# Recognizing an acidic patch on a staphylococcal YlxQ family protein

A binder that covers a glutamate displaces the water around it and must offer something in return. The site considered here, on a YlxQ family RNA-binding protein from Staphylococcus, poses this problem repeatedly: two glutamates share a helix with a tyrosine, and a third lies beside a lysine in a nearby loop. The binder is an antibody Fv. All structures and effects on binding come from computation, and none has been measured.

Target sequence: MKQPLLNFLGLAMRAGKVKSGESVILTEIKKQRLYLVLIASDASENTIKTLTNKCKSYHIPYRLISNRYELGEAVGKEARVNIGITDQGFAKKLISMIDE

Starting design: VH: QVQLTESGPGLVAPSQSLSITCTVSGFSLTEWHVHWVRQPPGKGLEWLVVIEYKGSEYYNSALKSRLSISKDNSKSQVFLKMNSLQTDDTAMYYCARGHSMAYWGQGTTLTVSS VL: DIELTQSPATLSVTPGDSVSLSCRASQSVKNLLHWYQQKSHESPRLLIKYASRLNSGIPSRFSGSGSGTDFTLSINSVETEDFGMYFCQQDVNGEATFGGGTKLEIK

Folding the sequences together gives this model.
């Protein structure tokens, strides 16, 4: 994962626009409070299937990127397998950076 | 500022036990892994043990029977215990933070000598 | 148990040379491979994390490449402060291991 992407994700975290934790993310998906779900590429097959299916059902964009340790680092934690973005502006910019 | 500081006894007799403490600041032990790594004089780095932020522990399999790790999250301290010390346990002992070990203490020297 | 084999054991160079240090894993460590520099009487210093990412504050003449089992640390135009020990490290399964190290010394 490129440093500018990590830095911008860190900015979203400091701005209070990030959620994490599978049960929290699934709840926020159902409530339509997320504009993007980031999933670590090294997450288990079951975790990926659960999150991607829920995102698809509720029409929320998702991206498989990086690994749990790089995602964790970006949000000031050791590891994270899932990160939800609660702000449309941050989500749009993150998607643009990922898809470049 | 992220800081780690090791403290220990300096000199211990063979067959005794080692107890050393890593005191951390600038981060929470509930959010980061902490490792212990040692280095005998003039030799390479040997990983000993990690305590994960969630409390899981993983040990160097060659030393597992002699090692234990614990932590006190409220005191920001990580504890390493090693039993049945021998002279070849003489080394610099470091604690380090994170999966990629971006932050290291200065180390504390242990000499095992009769 | 995952073994990391570093080669060469010693590399003698003149400042200005470009060099590559090898680290080979006995089984895949994916990209969970990190590189450290250690100078005499100092703690190890993280150079490269996750195979190819430069750690903050590390000069751009350092770079890392590889994935799976074969990894390389490259130094473009070695400077006098670069002499010392270099270690690779993995922890893909929770139990970490270090390679035996490569000594970079002045020719």
């Amino acid at each position: 994962m490129k440093q500018p992407l990590l830095n911008f994700l860190g900015l979203a975290m400091r701005a209070g626009k990030v959620k994490s934790g599978e049960s929290v993310i699934l709840t926020e998906i159902k409530k339509q409070r997320l504009y993007l779900v980031l999933i670590a590429s090294d997450a288990s097959e079951n975790t990926i299937k659960t999150l991607t299916n829920k995102c698809k059902s509720y029409h929320i964009p998702y991206r498989l990127i990086s690994n749990r340790y790089e995602l964790g680092e970006a949000v000031g934690k050791e590891a994270r397998v899932n990160i939800g973005i609660t702000d449309q502006g941050f989500a749009k910019k993150l998607i643009s950076m990922i898809d470049e | 500022q992220v800081q780690l500081t090791e403290s220990g006894p300096g000199l211990v007799a063979p067959s005794q036990s080692l107890s050393i403490t890593c005191t951390v600041s600038g981060f929470s032990l509930t959010e980061w892994h902490v490792h212990w790594v040692r280095q005998p004089p003039g030799k390479g780095l040997e990983w000993l043990v990690v305590i994960e932020y969630k409390g899981s522990e993983y040990y160097n399999s060659a030393l597992k029977s002699r090692l234990s790790i614990s932590k006190d999250n409220s005191k920001s301290q990580v504890f390493l215990k090693m039993n049945s010390l021998q002279t070849d346990d003489t080394a610099m002992y470091y604690c380090a933070r994170g999966h990629s070990m971006a932050y290291w203490g200065q180390g504390t020297t242990l000499t095992v000598s009769s | 148990d995952i073994e990391l084999t570093q080669s060469p054991a010693t590399l003698s160079v003149t400042p200005g040379d470009s060099v590559s240090l090898s680290c080979r894993a006995s089984q895949s460590v994916k990209n969970l491979l990190h590189w450290y520099q250690q100078k005499s009487h100092e703690s190890p210093r993280l150079l490269i994390k996750y195979a190819s990412r430069l750690n903050s504050g590390i000069p751009s003449r350092f770079s890392g490449s590889g994935s799976g089992t074969d990894f390389t640390l490259s130094i473009n135009s070695v400077e006098t402060e670069d002499f010392g020990m270099y270690f690779c490290q993995q922890d893909v399964n929770g139990e970490a291991t270090f390679g035996g190290g490569t000594k970079l010394e002045i020719k």

Numbering runs sequentially along each chain, and binder residues are marked heavy or light. The light chain mainly faces the target's helix at Y69, E70 and E73, while the heavy chain holds its loop at G76, K77 and E78. Each variant is made from the template, the best design so far, and compared with it.

## The light-chain loops and heavy CDR-H3

The first variant combines heavy Y53D, light N31E and light R53P. In the template, heavy Y53 rests against target E78, light N31 hydrogen-bonds to target N67, and light R53 lies on target L6 while forming a salt bridge with E70. The variant is predicted to bind worse and has no reliable pose. Adding two carboxylates while removing a positive charge probably suits this acidic patch poorly.

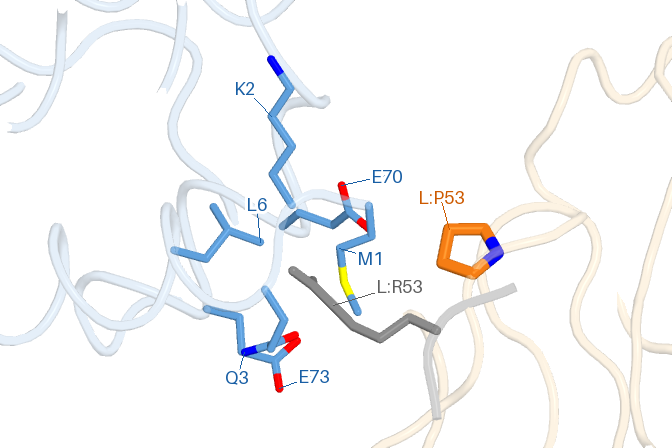
Light R53P near target L6, E70 and E73, with the old side chain gray, the new one orange and target residues blue. Dashes in these pictures mark polar contacts in a single prediction; a bond that most other predictions lack is treated as absent in the text.

Light L32I alters a CDR-L1 leucine that only grazes target N67. The change is computed to be affinity-neutral and is not kept. Isoleucine grazes N67 too, so moving the branch point apparently adds nothing.

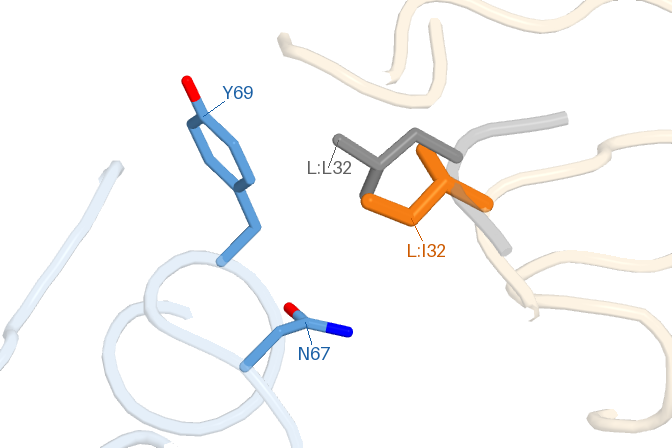
Light L32I beside target N67 and Y69.

Heavy H99W replaces a CDR-H3 histidine that sits against target Y69 and makes a backbone hydrogen bond to E78. This variant is predicted to show weaker binding than the template. Its placement is uncertain, but the larger indole may fit badly between the target's helix and loop.

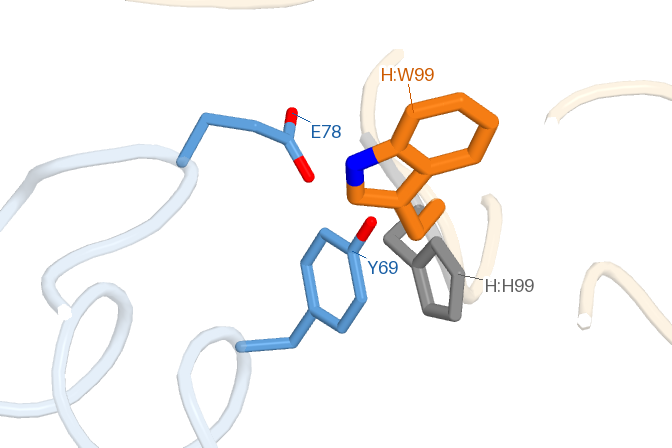
Heavy H99W, overlaid on the template's pose, with target Y69 and E78.

Light R53M exchanges the CDR-L2 arginine that touches target L6 and pairs with E70. It is predicted to impair binding, and no dependable pose emerges. Methionine keeps a long flexible chain but offers no hydrogen-bond donor or charge, which suggests that nonpolar contact alone is insufficient here.

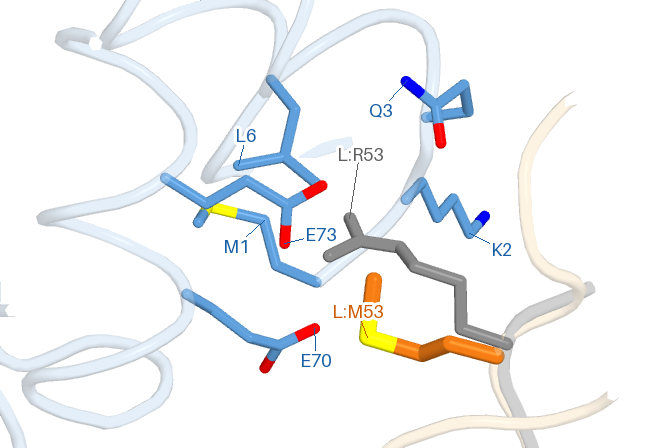
Light R53M, overlaid on the template's pose, near target L6, E70 and E73.

Light N31G, L32S and K49E come together. N31 and L32 meet target N67, while K49, a framework residue, forms a salt bridge with target E73. The modelled interface is plausibly less stable, and its geometry is unresolved. Charge reversal opposite E73 is a likely cause, though trimming CDR-L1 may also matter.

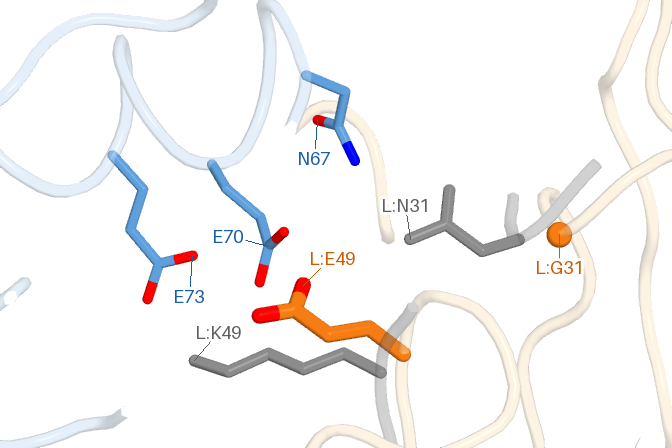
Light N31G and K49E, overlaid on the template's pose, with target N67, E70 and E73.

## Across the target's helix and loop

Heavy Y53N, heavy H99W and light R53F replace side chains lying against target E78, Y69 and L6, respectively, the last also paired with E70. Predicted binding is worse, with no trustworthy pose. H99W is unfavorable alone, so the result says little about the other two changes.

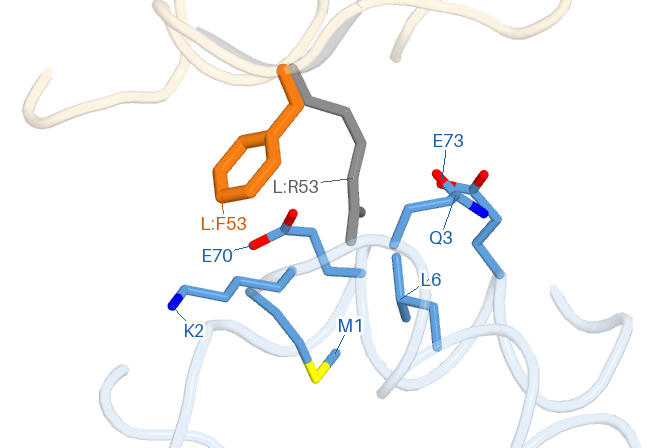
Light R53F, overlaid on the template's pose, near target L6, E70 and E73.

Heavy H99L, light K49Y and light R53N alter the histidine against target Y69 and the basic residues paired with target E73 and E70. The combination is computed to reduce affinity. The complex cannot be placed with confidence, perhaps because both glutamates lose their counter-charges.

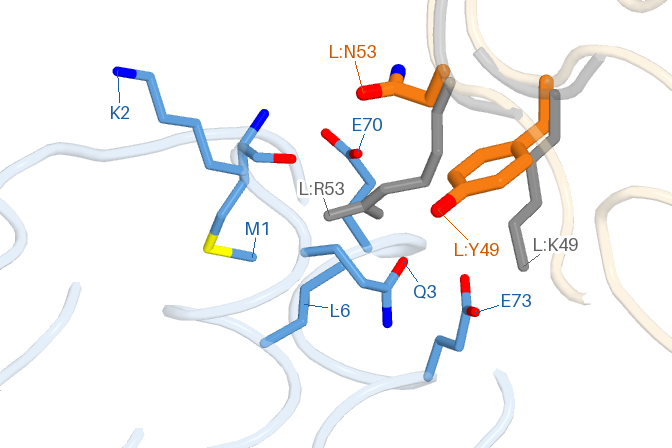
Light R53N and K49Y, overlaid on the template's pose, near target L6, E70 and E73.

The next variant carries heavy G98N, heavy H99N and light L32F. Heavy G98 brushes target E78, heavy H99 contacts Y69 and E78, and light L32 skims N67. Binding is expected to be weaker than the template's, and the pose is unclear. Losing the imidazole or crowding the glycine position could disturb CDR-H3, but the three changes cannot be separated.

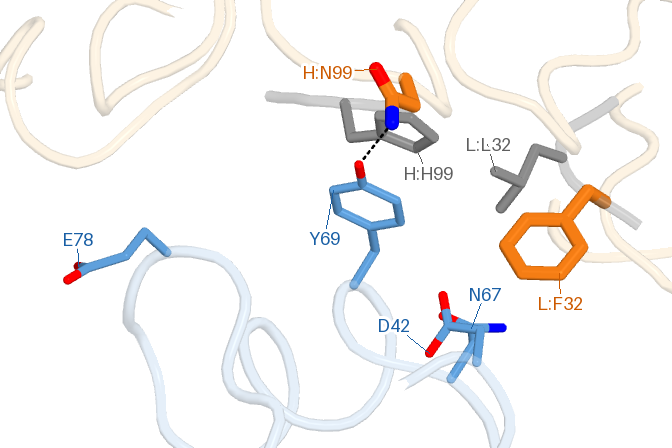
Light L32F and heavy H99N with target N67, Y69 and E78.

Heavy Y53H, heavy H99F and light Y50H swap one ring for another. The original rings lie against target E78, Y69, and both Y69 and E70, respectively. Together the changes are predicted to impair binding, leaving no settled pose. Aromatic character alone seems insufficient; ring size and polar groups may count as well.

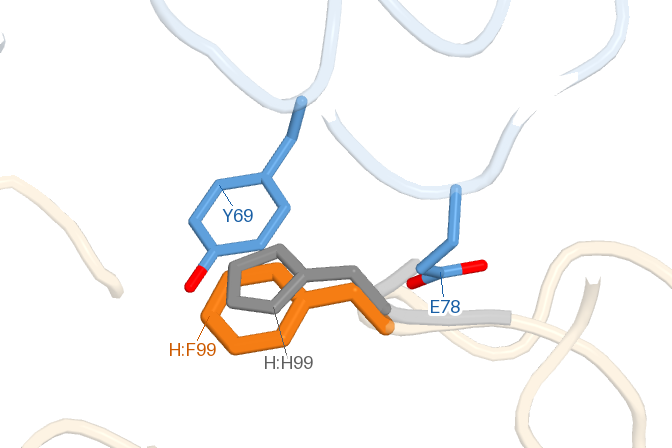
Heavy H99F with target Y69 and E78.

## The rim around target N67 and Y69

Heavy E31D shortens the partner of target K77, light L32F enlarges the residue skimming target N67, and light R53Y replaces the arginine at target L6 and E70. The modelled interface is plausibly as stable as before, and the template stays.

Heavy D31 keeps the K77 salt bridge and the backbone bond to E78, while light F32 reaches Y69. Light Y53 lies against target M1 and E70 and hydrogen-bonds to the M1 backbone. Heavy W32 also gains contact with target E73 and a hydrogen bond to the G76 backbone. These additions may offset the lost E70 salt bridge.

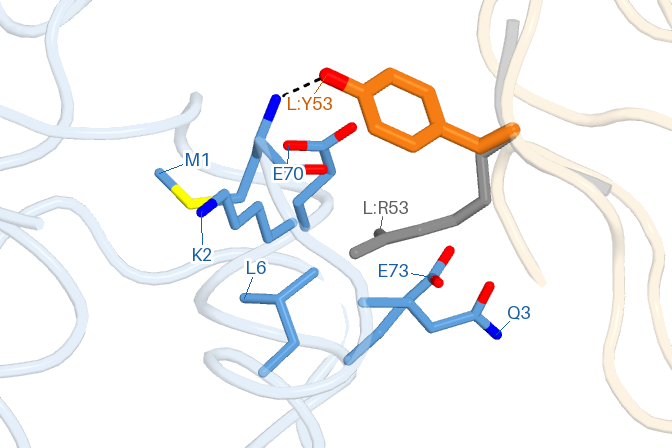
Light R53Y near target M1, L6 and E70.

Light L32F now appears alone, replacing the leucine that hardly reaches target N67. The interface is predicted to bind far better, and this variant becomes the template. Phenylalanine presses against both N67 and Y69, so its broad ring probably covers surface that leucine and isoleucine leave open.

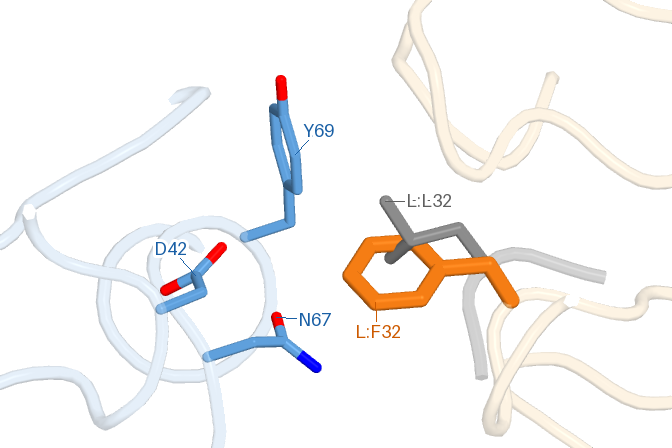
Light L32F with target D42, N67 and Y69.

Heavy S56D and light N55D alter positions with no persistent target contact, while light F32L removes the ring from target N67 and Y69. The computed loss of affinity is large. Leucine again only grazes N67, neither aspartate engages the target, and heavy E31 gains packing against target K77. Lost ring contact and added negative charge may both contribute.

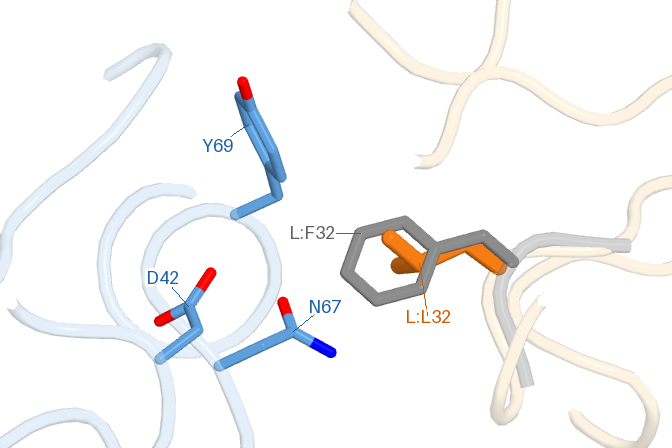
Light F32L with target D42, N67 and Y69.

Heavy E52V, light F32D and light Y50R all change neighbors of target Y69. Heavy E52 barely reaches it, whereas light F32 and Y50 lie against it and also touch N67 and E70, respectively. The variant is expected to show far weaker binding than the template. No pose is reliable, but replacing both rings with charged groups likely strips Y69 of its packing partners.

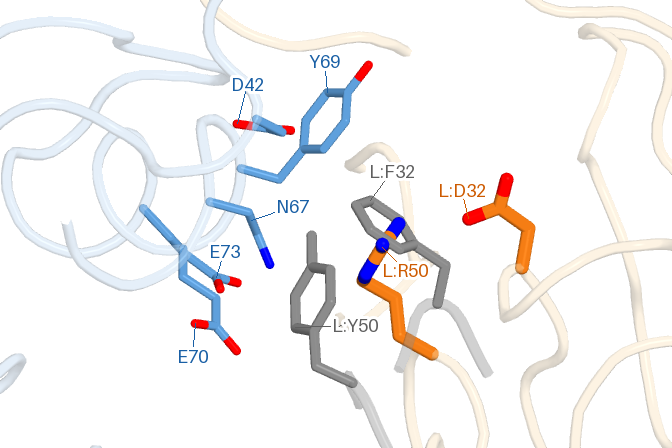
Light Y50R and F32D with target N67, Y69, E70 and E73.

## The periphery and the target's E78 loop

Light F32L is combined with light D91N and E95P. F32 rests on target N67 and Y69, while the two CDR-L3 acids have no lasting target contact. The combination improves predicted binding and becomes the template.

Leucine merely brushes N67, and neither N91 nor P95 settles against the target, so contacts do not explain the gain. Because position 32 is back to its starting residue, the two CDR-L3 changes jointly account for the advance over the starting design. They may reduce repulsion from the acidic patch or reshape the loop.

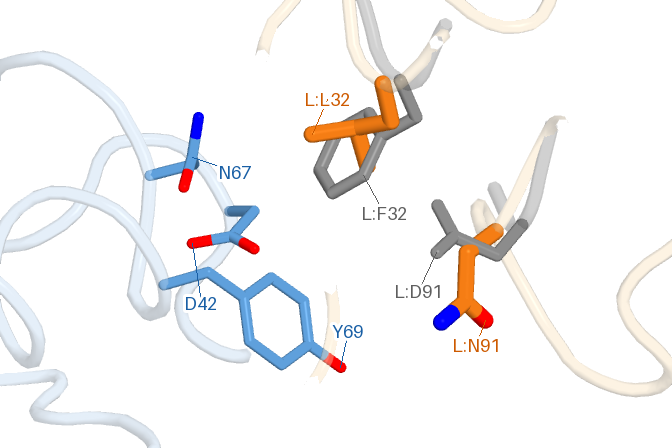
Light F32L and D91N with target D42, N67 and Y69.

Heavy G98R and light L32V change residues that skim target E78 and N67, respectively, and light Y50R replaces the ring against target Y69 and E70. The modelled interface is plausibly far less stable, with no credible pose. Positive charge is apparently not enough: arginine may crowd the glycine position or substitute poorly for the flat tyrosine.

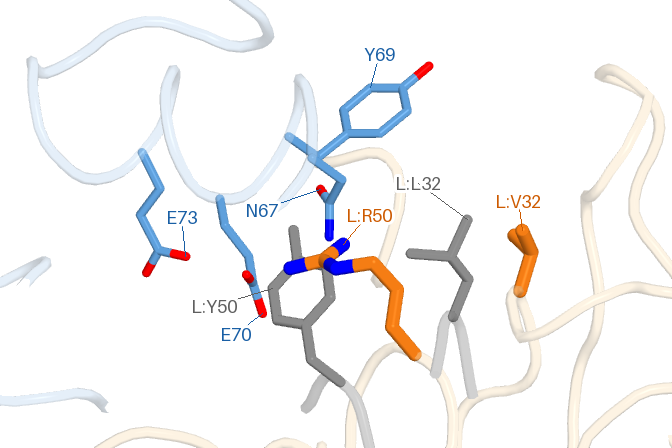
Light Y50R and L32V with target N67, Y69, E70 and E73.

Heavy H33N comes with heavy Y58H and light S52T. H33, in CDR-H1, lies against target E78 and makes a backbone hydrogen bond to it; the other two lack steady contacts. The variant is predicted to bind better and is kept.

Heavy N33 preserves both interactions and adds another hydrogen bond to E78, and heavy E31 picks up a backbone-to-backbone bond with that residue. Heavy H58 and light T52 still make no steady contact. An amide suited to the glutamate is a reasonable explanation, although H33N is never tested alone.

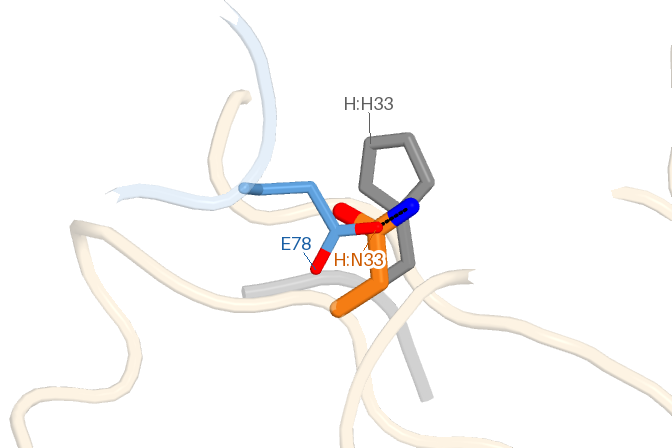
Heavy H33N with target E78.

## What the site asks of a binder

This last template is the best design overall, with a confidently modelled interface and far better predicted binding than the start. It carries heavy H33N and Y58H and light S52T, D91N and E95P.

Final design: VH: QVQLTESGPGLVAPSQSLSITCTVSGFSLTEWNVHWVRQPPGKGLEWLVVIEYKGSEHYNSALKSRLSISKDNSKSQVFLKMNSLQTDDTAMYYCARGHSMAYWGQGTTLTVSS VL: DIELTQSPATLSVTPGDSVSLSCRASQSVKNLLHWYQQKSHESPRLLIKYATRLNSGIPSRFSGSGSGTDFTLSINSVETEDFGMYFCQQNVNGPATFGGGTKLEIK

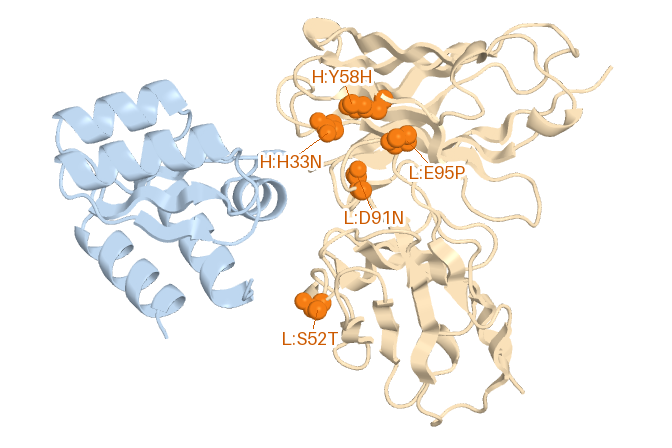
The final complex, with the target pale blue, the binder pale orange and side chains that differ from the start as orange spheres.

Along the target's helix, the predictions favor positive charges at light K49 and R53, facing E73 and E70, and a polar light N31, which hydrogen-bonds to N67 and E70 in the final model. Tyrosine at light 53 is tolerated in one combination. Target Y69 is best served by keeping heavy H99 and light Y50. Phenylalanine at light 32 gives a large predicted gain alone, but the final design has leucine, and the ring is untested alongside its CDR-L3 changes.

At the target's loop, the favored arrangement is an acid at heavy 31 for K77, aromatic packing from heavy W32 and Y53, and backbone hydrogen bonds to E78, probably helped by an amide at heavy 33.

The predictions argue against tryptophan at heavy 99 and methionine at light 53. On the weaker evidence of combined changes, they also discourage extra carboxylates near the acidic patch, larger residues at heavy G98, and charged replacements for the rings around target Y69.